# Substitutions in a minibinder directed at a DUF5615 domain-containing protein

An arginine on a β-strand stood at the centre of the site on the target, a DUF5615 domain-containing protein, offering both a charged tip and a long aliphatic stem to a 71-residue minibinder.

Target sequence: MKFKLDENIGQRGINQLKQAGYDVSTVLEQGLTSASDPTVIKVCQAEDRCLVTLDLDFSNPLQYVPSEYKGIAVLRLPNRATIDDLTDAIQTLIGGLQRENIIGNLWIIQRGRIRIYQQNDR

Starting binder sequence: QSREEDLAALREYRAEGGSANLSYIDVDTGEIKEYKKTKEMTAEQMYELYQLFRNLADEAEIDALYDKINQ

The predicted pose of the binder on its target:
């Protein structure tokens, strides 16, 4: 499973996903930190990567239709998030990946819980 | 997108027979719960549901909306 992480996910979260055996790319490494949200998600789609982001804008399934992408994982952290909050959210994502396929779906991840939005084609 | 644009998109999607599946995984217990009634919802109810879903509404709030729809 291949991921692209937005610039707000620090090195510990990157390493956590890599240590779980996933292929990780970052917005920062590709010089995409000033790119628009539509540009970032198009790059994810072109590279067959699931987007992992803290940006709630990607959680609108009418703007970013989940079936068009290789997965969208939105991490919802508290306002004063710690490193432990991030690593807990990433661990919850990893746990969910062992149970369900994220490709074509929107996942909203909060500590210990995952909500999944799947839009069916007609 | 504005509320009006979202509702217009949902009305078109519903008119074409489109549906959405919502589910919930509790990773600690392994529980999986599916919410299967979105195909019977109005566009307004679907809009309310996705707003609850994306805004981190708790399971009880989502269940209450489904209970109201299923009366």

All structures were computed, and every effect on binding reflects a model's assessment of the interface rather than a measurement.

In the starting design, the binder's first strand paired with the target strand bearing that arginine, R115, through backbone hydrogen bonds running from target G112 to N120. Binder F53 and L56 rested against the arginine, while binder D6, L10 and Y50 gathered around target L62 in a nearby loop. Each variant was made from, and compared with, the best design at that point, called the parent. All substitutions were in the binder.

## R54E

Replacing R54 in the second helix with glutamate was predicted to leave binding essentially unchanged. The arginine had only grazed target L56, S59, N60 and I108, and the glutamate formed a hydrogen bond to target R76 through its backbone. With the original side chain so loosely engaged, reversing its charge may have had little to disturb. The starting design remained the parent.

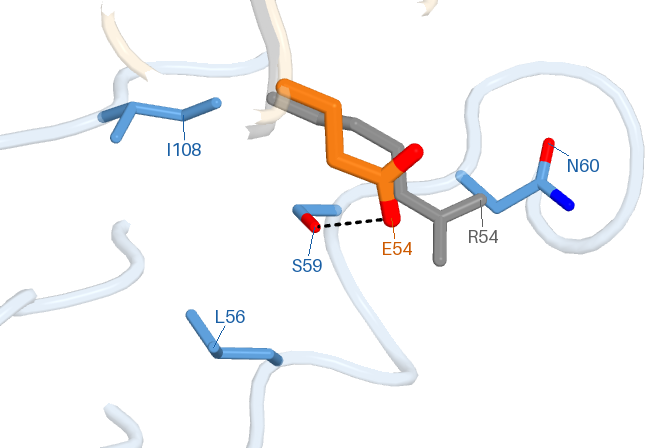
R54E, with the old side chain in gray, the new one in orange and target L56, S59, N60 and I108 in blue. Throughout, dashed lines are the polar contacts of just the one model drawn; a bond that most other predictions lack is treated as absent in the text.

## S23T and V27L

Together, S23T in the first strand and V27L in the following loop were predicted to improve binding, and both were carried forward. T23 kept the serine's backbone pairing with target I116. L27 retained the backbone bond to target G112 and still lay against T92 and G95 of the target helix, but lacked the valine's packing with target G112 and I114. Threonine's preference for strands or leucine's longer reach could have helped, although neither substitution was tested alone.

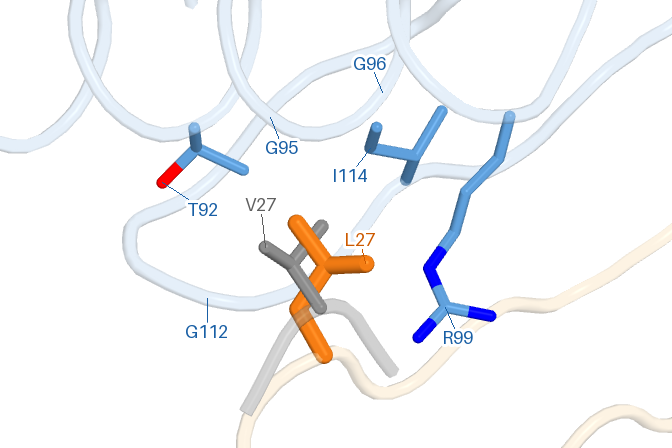
V27L beside target T92, G95, G112 and I114.

## N21L

The first-strand substitution N21L was predicted to improve binding, and this variant became the parent. Leucine preserved the backbone pairing with target Q118 and gave up the asparagine's hydrogen bond to target N120. That bond was apparently dispensable, but the contacts did not explain the gain.

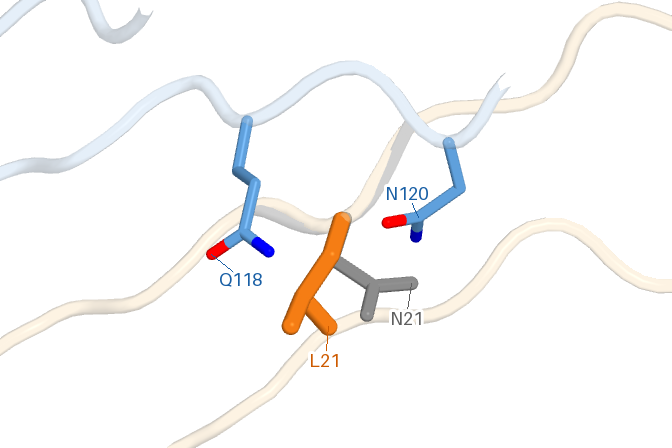
N21L alongside target Q118 and N120.

## R54E in the background of N21L, S23T and V27L

In this background, R54E was predicted to impair binding severely, and it was discarded. The parent's arginine now hydrogen-bonded to both the backbone and side chain of target S59 and leaned against target N60. Glutamate kept a bond to S59 and the backbone bond to target R76, but reached neither the S59 backbone nor N60. Binder D6 also lost its hydrogen bond to target N60, and binder D26 its salt bridge with target R113. The same substitution probably cost more here because the arginine had become engaged, and a carboxylate cannot replace it as a hydrogen-bond donor.

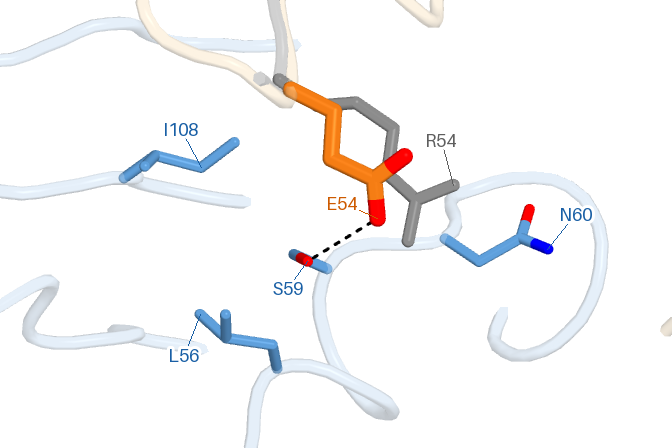
R54E among target L56, S59, N60 and I108.

## L56G

A large impairment of binding was predicted for L56G, in the loop after the binder's second helix, so leucine was retained. Its side chain had nestled among target R76, Q110 and R115, whereas glycine offered only a backbone hydrogen bond to R76. Contacts shifted elsewhere too, with binder L22 leaving target Y117 and binder I25 leaving target E100. The stems of long polar residues can form a seat for a hydrophobic group, and glycine likely left that seat empty while loosening the loop.

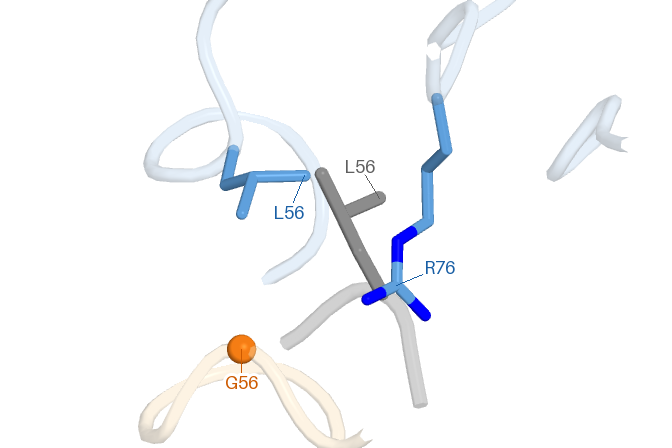
Binder L56G near target L56 and R76, with the old binder superimposed on the new pose.

## R54Y

R54Y was predicted to impair binding and was not kept. Tyrosine lay against target S59 and maintained the backbone bond to target R76, but the arginine's hydrogen bonds to S59 and its contact with target N60 disappeared. An aromatic ring seemed a poor substitute for a flexible donor at this polar patch.

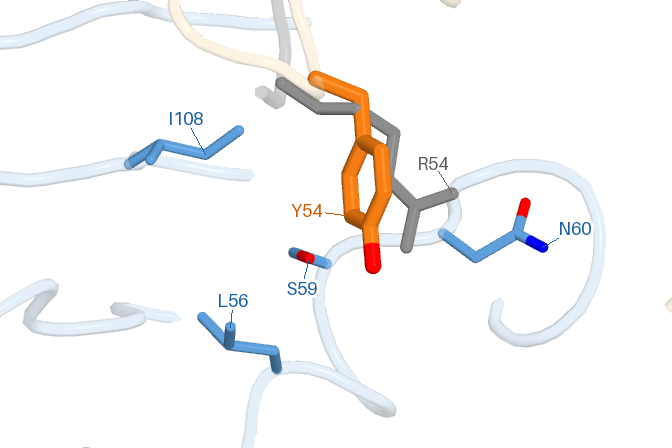
R54Y facing target L56, S59, N60 and I108.

## T23S and Y50Q

Combining the reversion T23S with Y50Q in the second helix was predicted to impair binding greatly, and the parent stood. Serine kept the backbone pairing with target I116. Where the tyrosine had simply touched target Y117, glutamine also hydrogen-bonded to it and reached target P61. Elsewhere, binder Y24 lost its hydrogen bond to target R113, and binder Y47 its contact with target L62. Those losses or serine's weaker strand preference may have mattered, but the effect could not be assigned to either substitution.

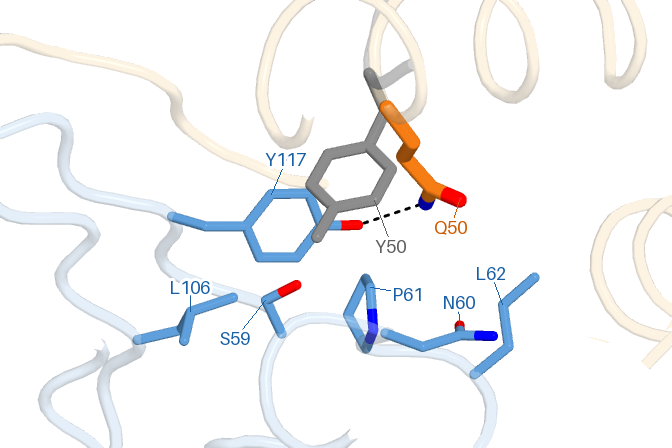
Y50Q with target P61, L62, Y117 and neighbouring residues.

## Y24I

Binding was predicted to improve with Y24I in the first strand, which was carried forward. Isoleucine lay across target R113 and R115 as tyrosine had, though without the hydrogen bond to R113. Binder I25 gained contact with target I116, binder Y50 met target L62, and binder R54 added a hydrogen bond to the backbone of target L56. A β-branched hydrophobic residue may have steadied the strand while still covering both arginine stems.

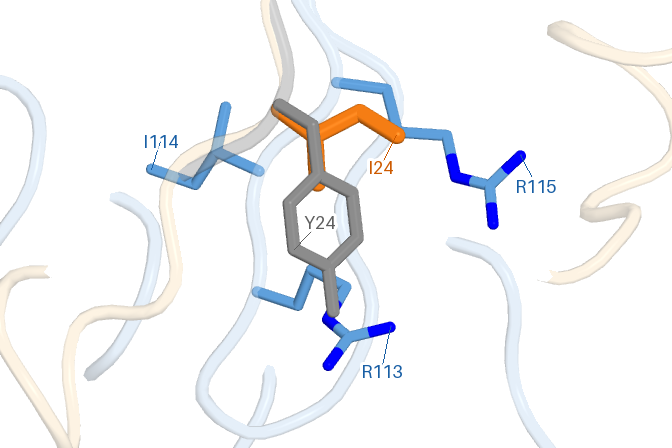
Y24I against target R113, I114 and R115.

## L22Y and I24V

The first-strand pair L22Y and I24V was predicted to impair binding sharply, and neither was adopted. Y22 touched target Y117 as leucine had, while the shorter V24 kept target R113 but no longer reached R115. Binder F53 also lost its backbone hydrogen bond to target R115. Reduced coverage of that arginine and added bulk at position 22 were both plausible causes, which this variant could not separate.

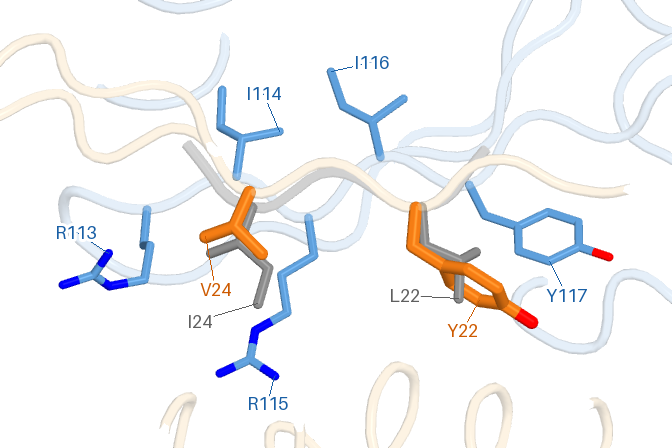
L22Y and I24V along the target strand from R113 to Y117.

## A20V and Y50E

No appreciable change in binding was predicted when A20V, in the first strand, accompanied Y50E, and the parent was retained. Valine sat against target Y117 just as alanine had. Glutamate preserved the tyrosine's packing and hydrogen bond with target Y117 but lost target L62. Unless the two effects cancelled, binder position 50 did not appear to require an aromatic ring.

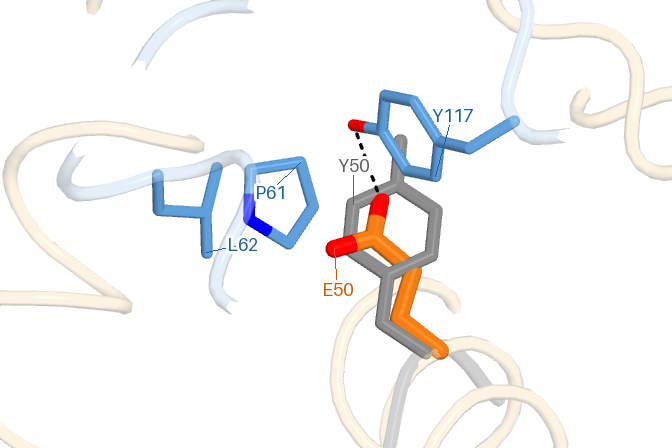
Y50E next to target P61, L62 and Y117.

## I24W and R54Y

The variant carrying I24W and R54Y was predicted to impair binding heavily and was set aside. Tryptophan still contacted target R113 and R115. Tyrosine again rested on target S59, forfeiting the arginine's hydrogen bonds to target L56 and S59 and its contact with N60. R54Y had been unfavorable alone in an earlier parent and probably contributed, while the tryptophan's share remained uncertain.

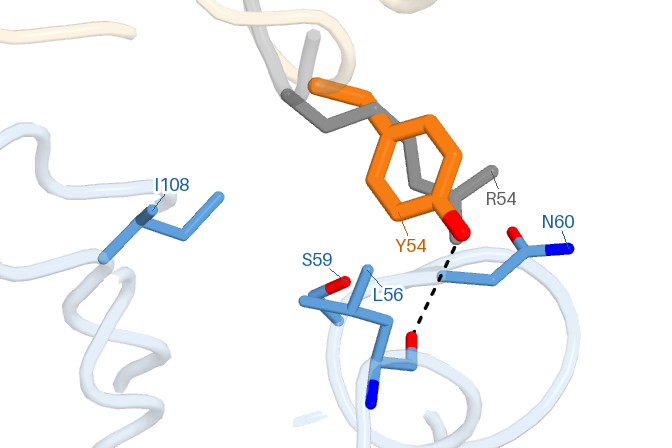
R54Y shown with target L56, S59, N60 and I108.

## L22Y

On its own, L22Y was predicted to impair binding severely, so leucine stayed. Either side chain contacted target Y117, but the surroundings rearranged. Binder Y50 lost its hydrogen bond to target Y117 and traded target L62 for N60 and P61, and binder Y47 also lost target L62. The larger ring may have crowded the binder's second helix. This substitution could by itself have accounted for the earlier result with I24V.

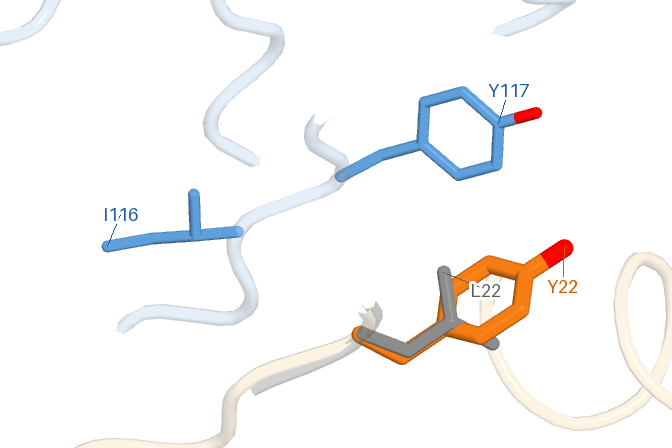
L22Y beside target I116 and Y117.

## I62R

Introducing I62R into the binder's third helix was predicted to impair binding greatly, and the variant was dropped. Isoleucine had only brushed target R115, whereas arginine brought a positive charge close to target R113. Binder R54 also lost hydrogen bonds to target L56 and S59. Repulsion from the arginine-rich target strand was a likely cause, even from so peripheral a position.

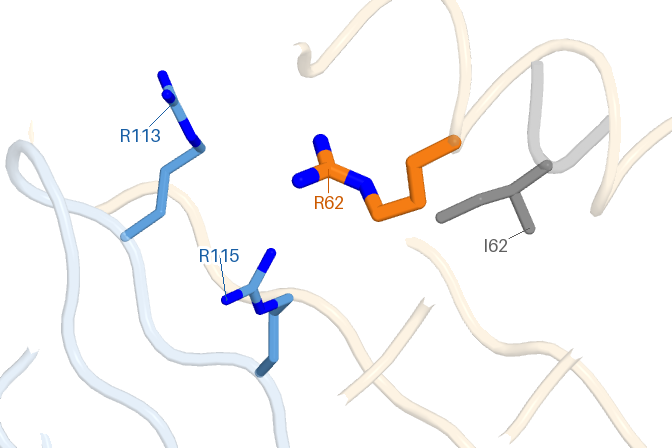
I62R near target R113 and R115.

## I32M

Predicted binding was about the same after I32M in the second strand, and the parent was unchanged. Isoleucine had made glancing contact with target R99, and methionine merely skimmed target R99 and E100. Exchanging hydrophobic residues at this rim seemed to matter little.

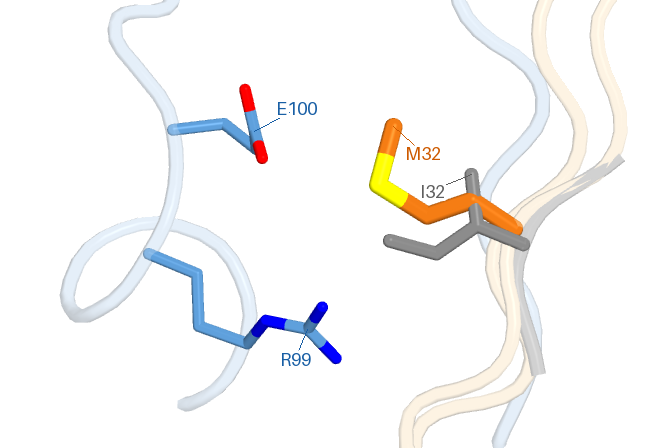
I32M close to target R99 and E100.

## K37M and Y50N

K37M in the second strand, together with Y50N, was predicted to improve binding, and the variant became the parent. Lysine had made no consistent target contact, while methionine lightly touched target Y117. Asparagine exchanged the tyrosine's packing and hydrogen bond for marginal contact with target P61, L62 and Y117, and binder Y13, I25 and Y47 each lost some packing. These thinner contacts did not explain the improvement, and neither substitution could be credited separately.

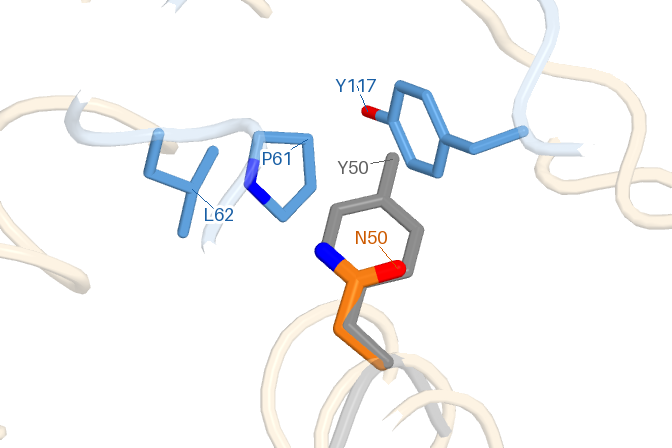
Y50N with target P61, L62 and Y117.

## I24L and F53Y

Pairing I24L with F53Y in the second helix was predicted to impair binding, and both were rejected. Leucine kept target R115 but lost R113. Tyrosine retained the phenylalanine's contacts with target R115 and I116 and added a hydrogen bond to the I116 backbone, while binder R54 lost its bond to the backbone of target L56. Loss of β-branching at position 24 or the cost of burying a hydroxyl at position 53 might have outweighed the new bond.

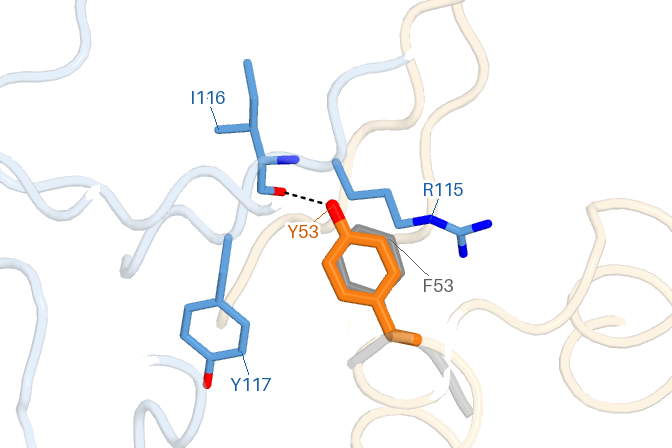
F53Y against target R115, I116 and Y117.

## The combined substitutions and the target's preferences

The best design carried N21L, S23T, Y24I, V27L, K37M and Y50N, which together were predicted to improve binding greatly over the start. Its interface was modelled with confidence.

Final binder sequence: QSREEDLAALREYRAEGGSALLTIIDLDTGEIKEYKMTKEMTAEQMYELNQLFRNLADEAEIDALYDKINQ

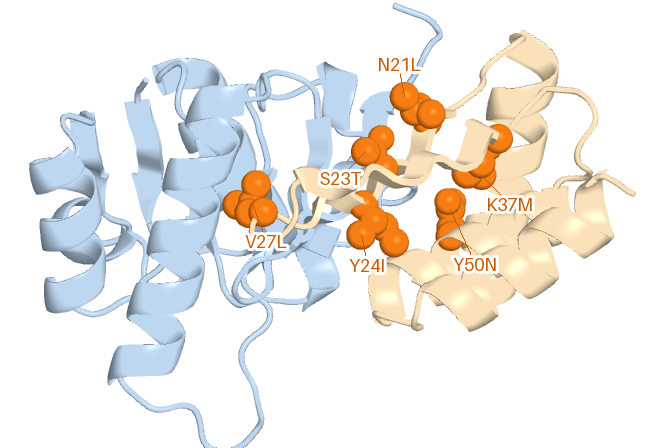
The whole final complex, with the target in pale blue, the binder in pale orange and side chains that differ from the start as orange spheres.

The predictions favored a binder whose backbone, at positions 19, 21, 23, 25 and 27, paired with the target from G112 to N120. Along that stretch they preferred leucine at 21, leucine at 22 against target Y117, and isoleucine at 24 across target R113 and R115. Threonine at 23 and leucine at 27 were favored as a pair. Binder F53 and L56 supplied further hydrophobic cover for target R115. The main polar side-chain contacts came from binder R54 at target L56, S59 and N60, together with binder D6 at target N60 and binder D26 at target R113, although neither aspartate was varied.

The predictions disfavored tyrosine at binder position 22, glycine at 56, a positive charge at 62 near target R113, and glutamate or tyrosine at 54 once the arginine there was engaged. Position 32 tolerated methionine, and position 50, changed only in combinations, could do without its ring. Overall, the models favored intact strand pairing, well-fitted nonpolar side chains over the target's arginines and a long hydrogen-bond donor beside target S59, while an added hydrogen bond was no guarantee of better predicted binding.